The target was the HTH asnC-type domain-containing protein from Candidatus Bathyarchaeota archaeon.

Target sequence: MAESVKLDETDIQILEILQENCKLNFTQIGNELGIPESTIRYRIERLEKRRIINGYVALINPRKVGLTITAIMMIKINPQMIKEISPKLASFKELRHLFRSTGQYDMISVVNARDIGHLNDVMGEIKQIEGIHELIVEVATELVKVDPKFSLR

Starting minibinder: DDNDIIAYIEDDVPEDKLKPGSTTTVKVGDDTLTATATRKKDGDDYIFSVTWTKEETDDTYNFFLIIRR

This is the structural model for those sequences.
Amino acid sequence: MAESVKLDETDIQILEILQENCKLNFTQIGNELGIPESTIRYRIERLEKRRIINGYVALINPRKVGLTITAIMMIKINPQMIKEISPKLASFKELRHLFRSTGQYDMISVVNARDIGHLNDVMGEIKQIEGIHELIVEVATELVKVDPKFSLR
Amino acid sequence: DDNDIIAYIEDDVPEDKLKPGSTTTVKVGDDTLTATATRKKDGDDYIFSVTWTKEETDDTYNFFLIIRR
């Protein structure tokens, strides 16, 4: 918003490559784009400094590391207590996304848990927060698409 | 309080397993749970009670599942 950096075509091409494989070094990216390595390094360092690139992470298959449950949590709360409830909910590491919504529910979250017992424990802990009126969890039966890449064009 | 937790599960459950007191199995994550039908909720939702014991720890969990036809 305020510091909406204008990205040129080279910046976009670099970001597209990095979203597919961020283990490529500057020389490899430069070879793919026909751009000198020093230019690639400068552009990437600038994208990092400007917080267009916020970091680099491995994409992990949750089931292969014991996180067998993916679920959507929908939460109704006392609306007068949103400022007290939000940070308490945000502190749960199992809630990978947490946002306010305009629909039937006040907040929606994406949850990852090891098993149904772990999910049950998290739900029990959340229900102890004063102001939680309703907590509905829908467990995903199939993850049809999980794609962290943005369309940049 | 385990009995206050409701989780929605989409599953194919035969109609004869929806009668109160009937038992069925439901897979959640990698675990197979035995669920007992208790009552119908609004629409196509059916409420099942579950008692599940985690084999590795012997911890027991009690909760409700809502199964949508």

All structures and binding effects described here were predicted, and none was measured.

Round 1 was I5->N + Y8->K. Binder I5, in a loop, grazed target M123 and K127, while Y8, in the first strand, lay against target I136 and E138 and paired backbones with V137 and V139. Predicted affinity improved, and the variant became the working design. N5 hydrogen-bonded to target N120 and K127, and K8 kept the pairing and the E138 contact. The new hydrogen bonds may explain the gain, though neither change was tested alone.

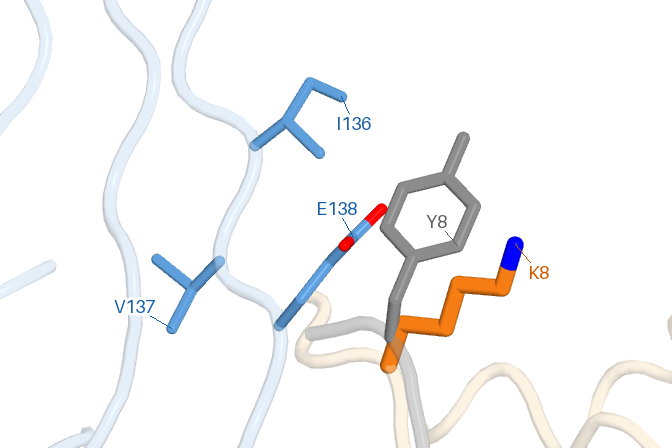
Y8->K beside target I136, V137 and E138, with the old side chain gray, the new one orange and target residues blue. These views use one predicted model apiece and draw its polar contacts as dashes; some don't hold up in repeat predictions, and the text doesn't count them.

Round 2 tried D31->P in the third strand, where the aspartate sat near the like charge of target D115. The variant was predicted to perform far worse than the working design. No reliable complex emerged. Proline lacks a backbone NH and may have distorted the strand, outweighing any relief of repulsion.

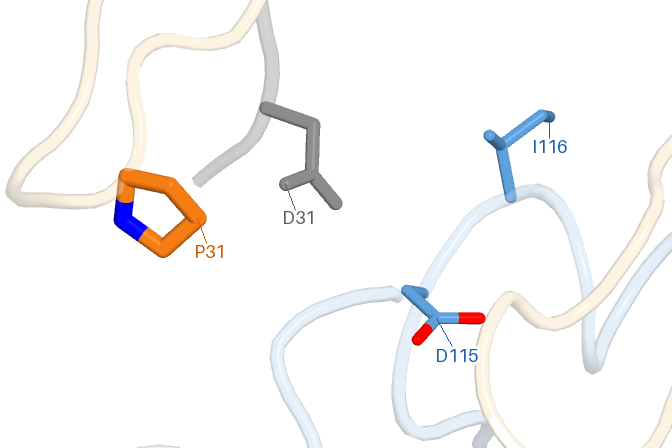
D31->P near target D115 and I116.

Round 3 combined D4->E + W52->Q. The loop backbone at D4 hydrogen-bonded to target K127, and W52, in the fifth strand, covered target D115, I116 and G117. The modelled binder held the target far less firmly and could not be placed with confidence. Loss of the broad aromatic surface was a plausible cause, but was not isolated.

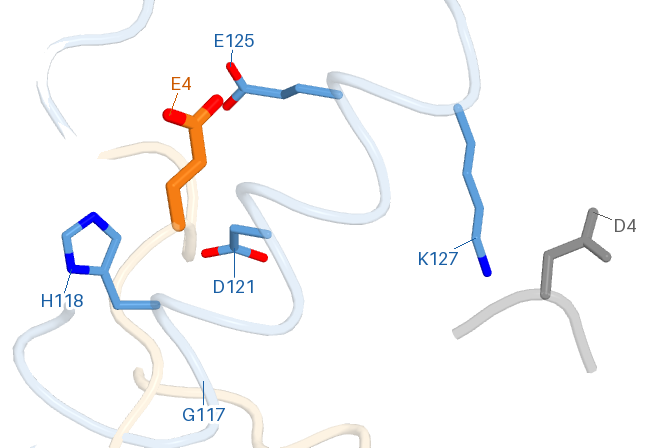
D4->E with target D121, E125 and K127.

Round 4 made D4->K + E10->V. D4 had its backbone bond to target K127, and E10, in the first strand, brushed target T141. So changed, the binder was expected to bind much less strongly. Its position was uncertain, and the modest original contacts did not explain the drop.

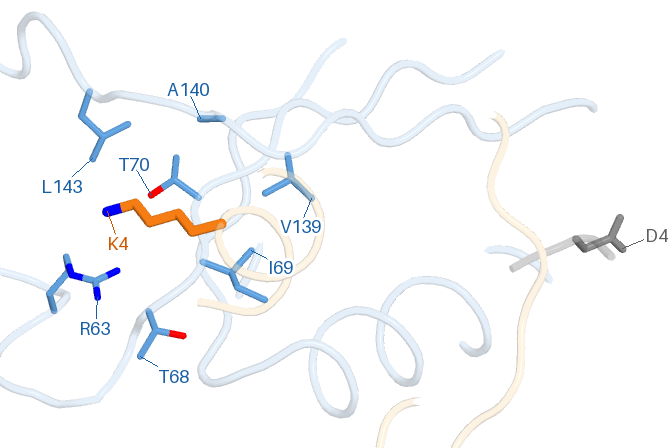
D4->K with target R63, T68, I69 and V139.

Round 5 introduced N3->R + V28->N. Loop residue N3 had no lasting target contact, whereas V28, in the second strand, rested on target I69 and I116. Computed affinity stood far below that of the working design, with no dependable binding mode. A polar amide probably suited the two isoleucines poorly, although R3 may have contributed.

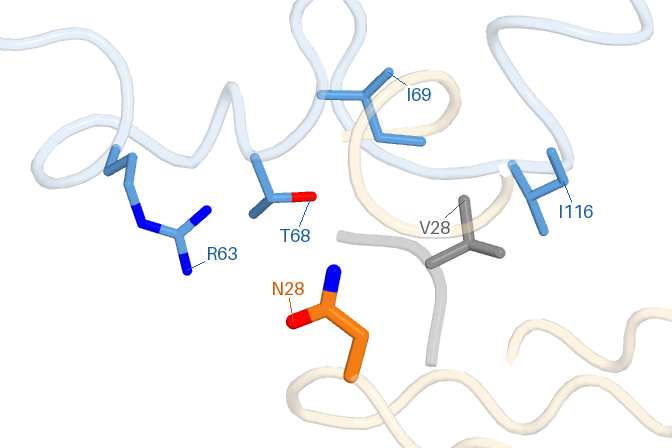
V28->N near target I69 and I116.

Round 6 tested K8->R. The lysine lay against target E138, its backbone paired with target V137 and V139. In simulations, the variant bound far less favorably than the working design and had no well-defined placement. Arginine keeps the charge and could make the same backbone bonds, so the contacts offered no explanation.

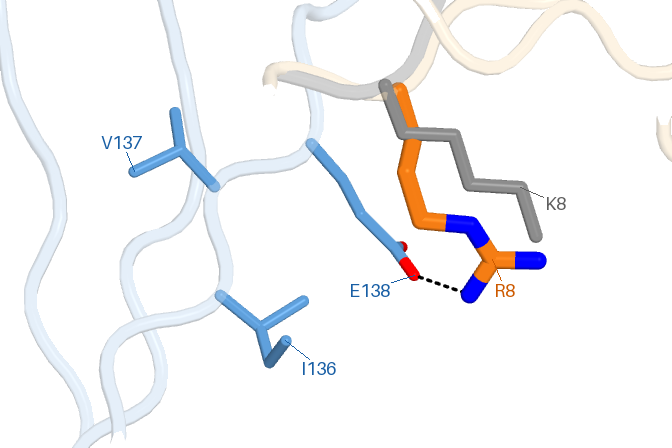
K8->R beside target I136, V137 and E138.

Round 7 paired K8->Y + D31->S, replacing the lysine on target E138 and the aspartate near target D115. Predicted affinity was reduced. Y8 kept the strand pairing and regained target I136, while S31 only grazed target D115. Binder I6 met target N120 and binder R68 formed a salt bridge with target E138, but D4 and N5 lost their hydrogen bonds to target K127 and N120, respectively. Those losses in the loop may have outweighed the gains.

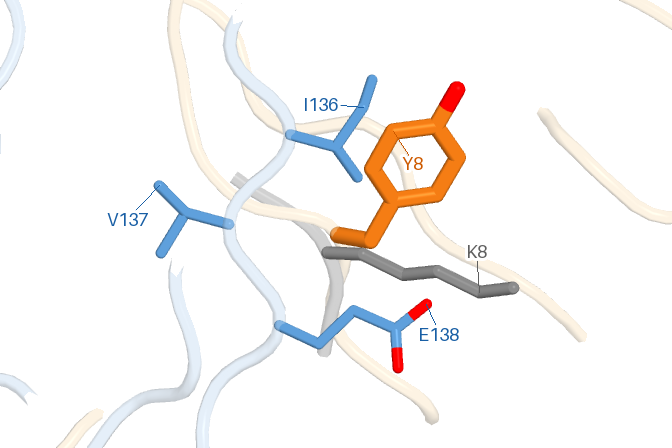
K8->Y beside target I136, V137 and E138.

Round 8 was N5->F + I6->F. N5 hydrogen-bonded to target N120 and K127, and I6, in the first strand, lightly touched target M123, K127 and V137. The variant performed far worse than the working design in the prediction, which gave no trustworthy complex. Phenylalanine cannot replace the amide's hydrogen bonds, and two rings may have crowded the target helix.

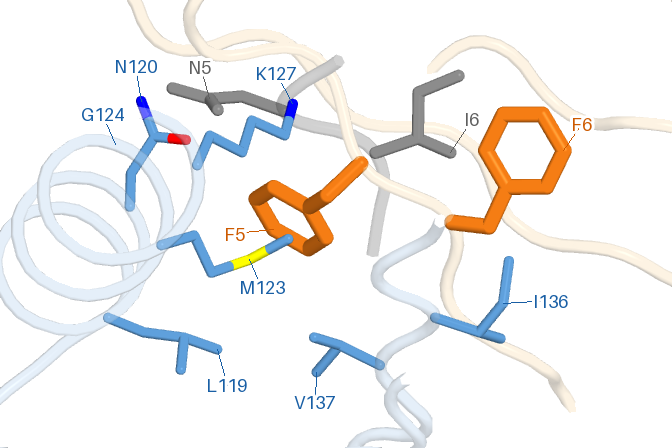
N5->F + I6->F near target N120, M123 and K127.

Round 9 tried K8->L + D31->R, at the positions facing target E138 and D115. The binder was predicted to hold the target much less firmly. No clear arrangement emerged, even though arginine might have complemented target D115, and the cost could not be assigned to either change.

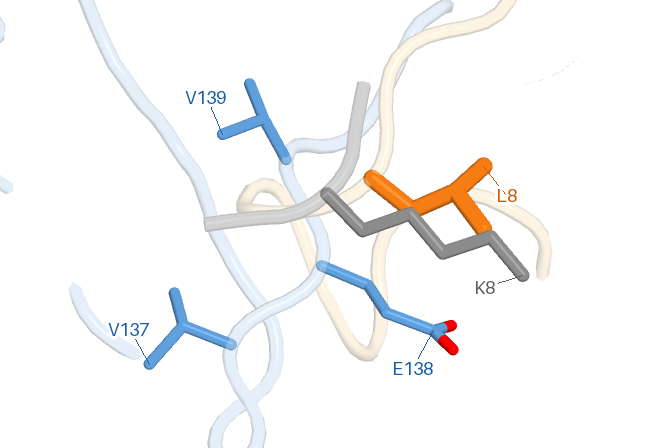
K8->L beside target V137, E138 and V139.

Round 10 combined N5->I + V13->I. N5 bonded to target N120 and K127, while loop residue V13 had no regular partner on the target. The variant was expected to bind far less strongly, and its placement was unresolved. As in round 8, this suggested a need for the polar side chain at position 5, though both rounds included a second change.

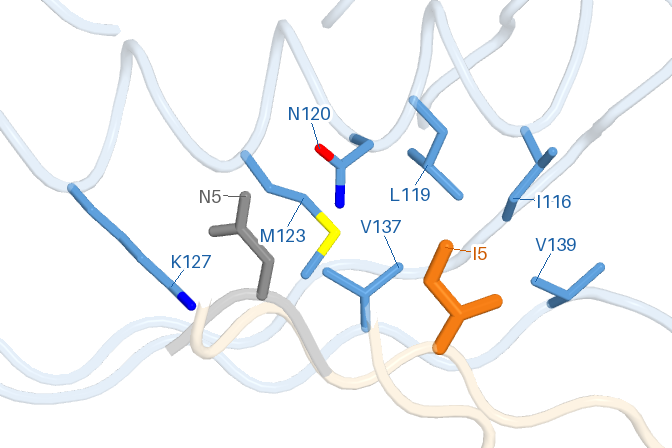
N5->I near target N120, M123 and K127.

Round 11 made K54->R in the fifth strand, where the lysine formed a salt bridge with target D115 close to the positive target R114. Computed affinity stood above that of the working design, and the change was kept. R54 retained the bridge without the close approach to target R114. Its broader guanidinium group probably reached the aspartate with less repulsion.

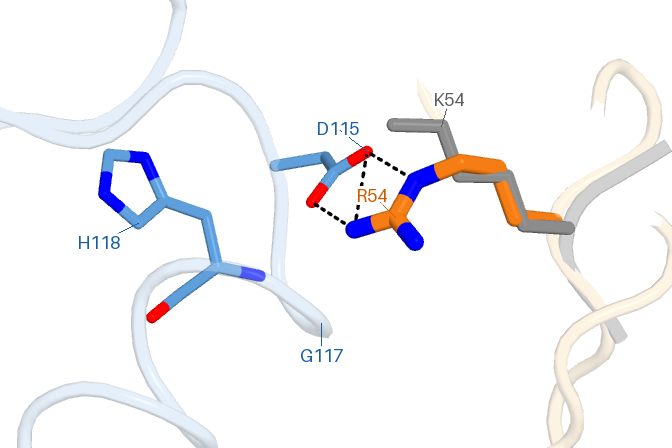
K54->R near target D115, G117 and H118.

Round 12 tested R54->N at that salt bridge with target D115. In simulations, the variant bound far less favorably than the working design and found no convincing fit. Asparagine, short and neutral, presumably could not engage the aspartate as lysine and arginine had.

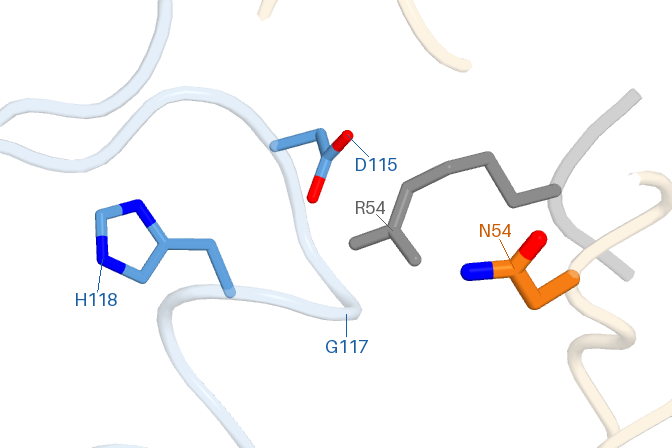
R54->N near target D115, G117 and H118.

Round 13 introduced Y61->V + F63->V in the sixth strand. Y61 lay over target G117, N120 and D121, hydrogen-bonding to the last, and F63 leaned on target I116 and N120. Predicted affinity fell sharply, leaving no reliable complex. Two valines were probably too small to cover the helix as the rings had.

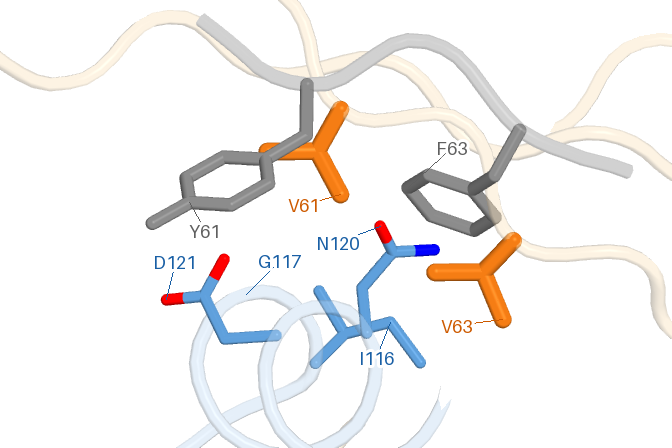
Y61->V + F63->V with target I116, G117, N120 and D121.

Round 14 was D2->S + A7->I. Loop residue D2 skimmed target N120, and A7, in the first strand, touched target V137. The variant was predicted to perform better than the working design and replaced it. S2 made no lasting contact, while I7 reached target L119 and M123. Binder K8 also met target I136, and binder D31 settled against target D115 and hydrogen-bonded to the target I116 backbone. Fuller hydrophobic packing was the likely benefit, though S2 could have shared the credit.

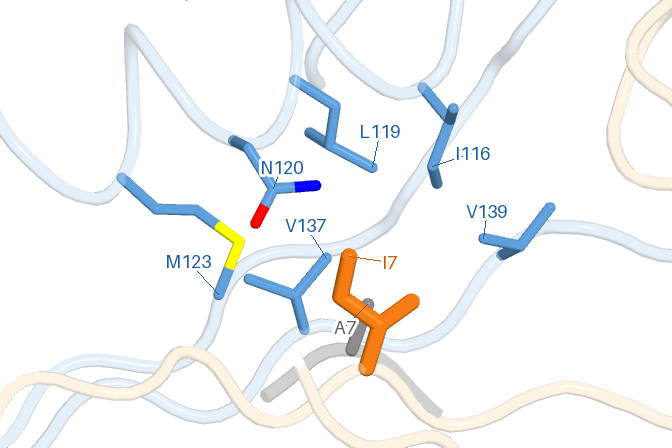
A7->I among target L119, M123 and V137.

Round 15 paired R54->K + F63->H. R54 bridged to target D115, and F63 rested on target I116 and N120. The modelled binder held the target far less firmly, with no settled orientation. Lysine had supported a complex earlier, so suspicion fell mainly on the more polar histidine beside target I116.

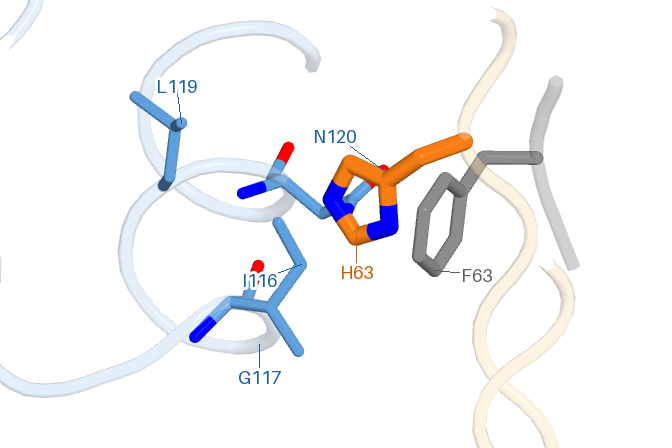
F63->H near target I116 and N120.

Round 16 tried D4->P + D59->K. D4 bonded through its backbone to target K127, and D59, in the sixth strand, had no consistent target contact. The variant was expected to bind about as strongly and was not adopted. P4 kept the backbone bond, and K59 formed a salt bridge with target D121. Binder N3 gained a backbone bond to target K127 and binder K8 a bridge to target E138, but V28 lost target V139 and D31 lost its contacts from round 14. Gains and losses may have cancelled.

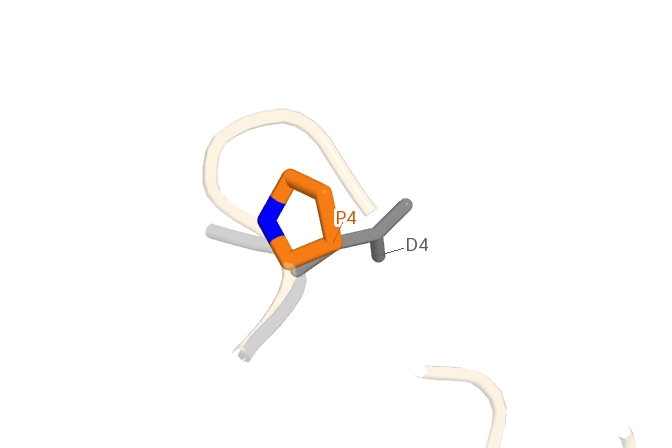
D4->P on the binder.

Round 17 combined R54->K + D59->K, replacing the arginine bridged to target D115 and the unengaged aspartate. Computed affinity stood roughly level with that of the working design, which was retained. K54 kept the bridge but again sat near target R114, K59 bridged to target D121, and binder W52 lost contact with target D115 and G117. The added bridge may have offset the return to lysine.

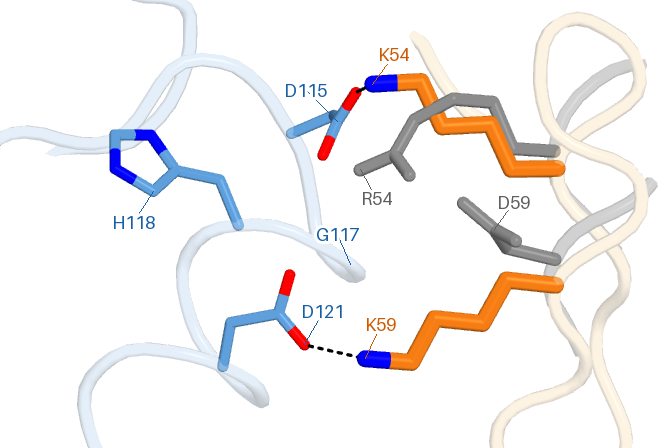
R54->K + D59->K near target D115 and D121.

The best design overall came from round 14 and carried D2->S + I5->N + A7->I + Y8->K + K54->R. It was predicted to bind far better than the start, with a confidently modelled interface.

Final minibinder: DSNDNIIKIEDDVPEDKLKPGSTTTVKVGDDTLTATATRKKDGDDYIFSVTWTREETDDTYNFFLIIRR

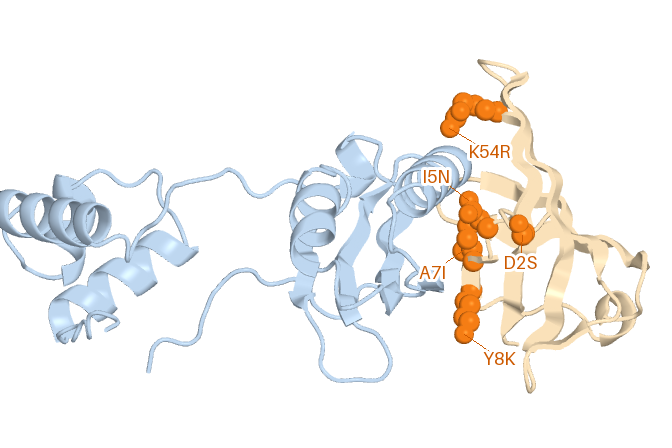
The final complex, with the target pale blue, the binder pale orange and side chains that differ from the start as orange spheres.

The predictions favored a binder that paired its first strand with target V137 and V139 and covered the neighboring helix with hydrophobic side chains. Binder I7 lay on target L119 and M123, binder V28, L33, W52 and F63 surrounded target I116, and binder Y61 reached target D121. Among polar residues, they favored asparagine at binder position 5 for target N120 and K127, lysine at 8 beside target E138, and arginine at 54 for target D115.

They disfavored R8 and N54, along with variants that put hydrophobic residues at position 5, a polar one at 28, or smaller ones in place of the aromatics at 52, 61 and 63. Every variant replacing binder D31 also fared worse despite the nearby like charge, and those adding a salt bridge to target D121 brought no net predicted gain.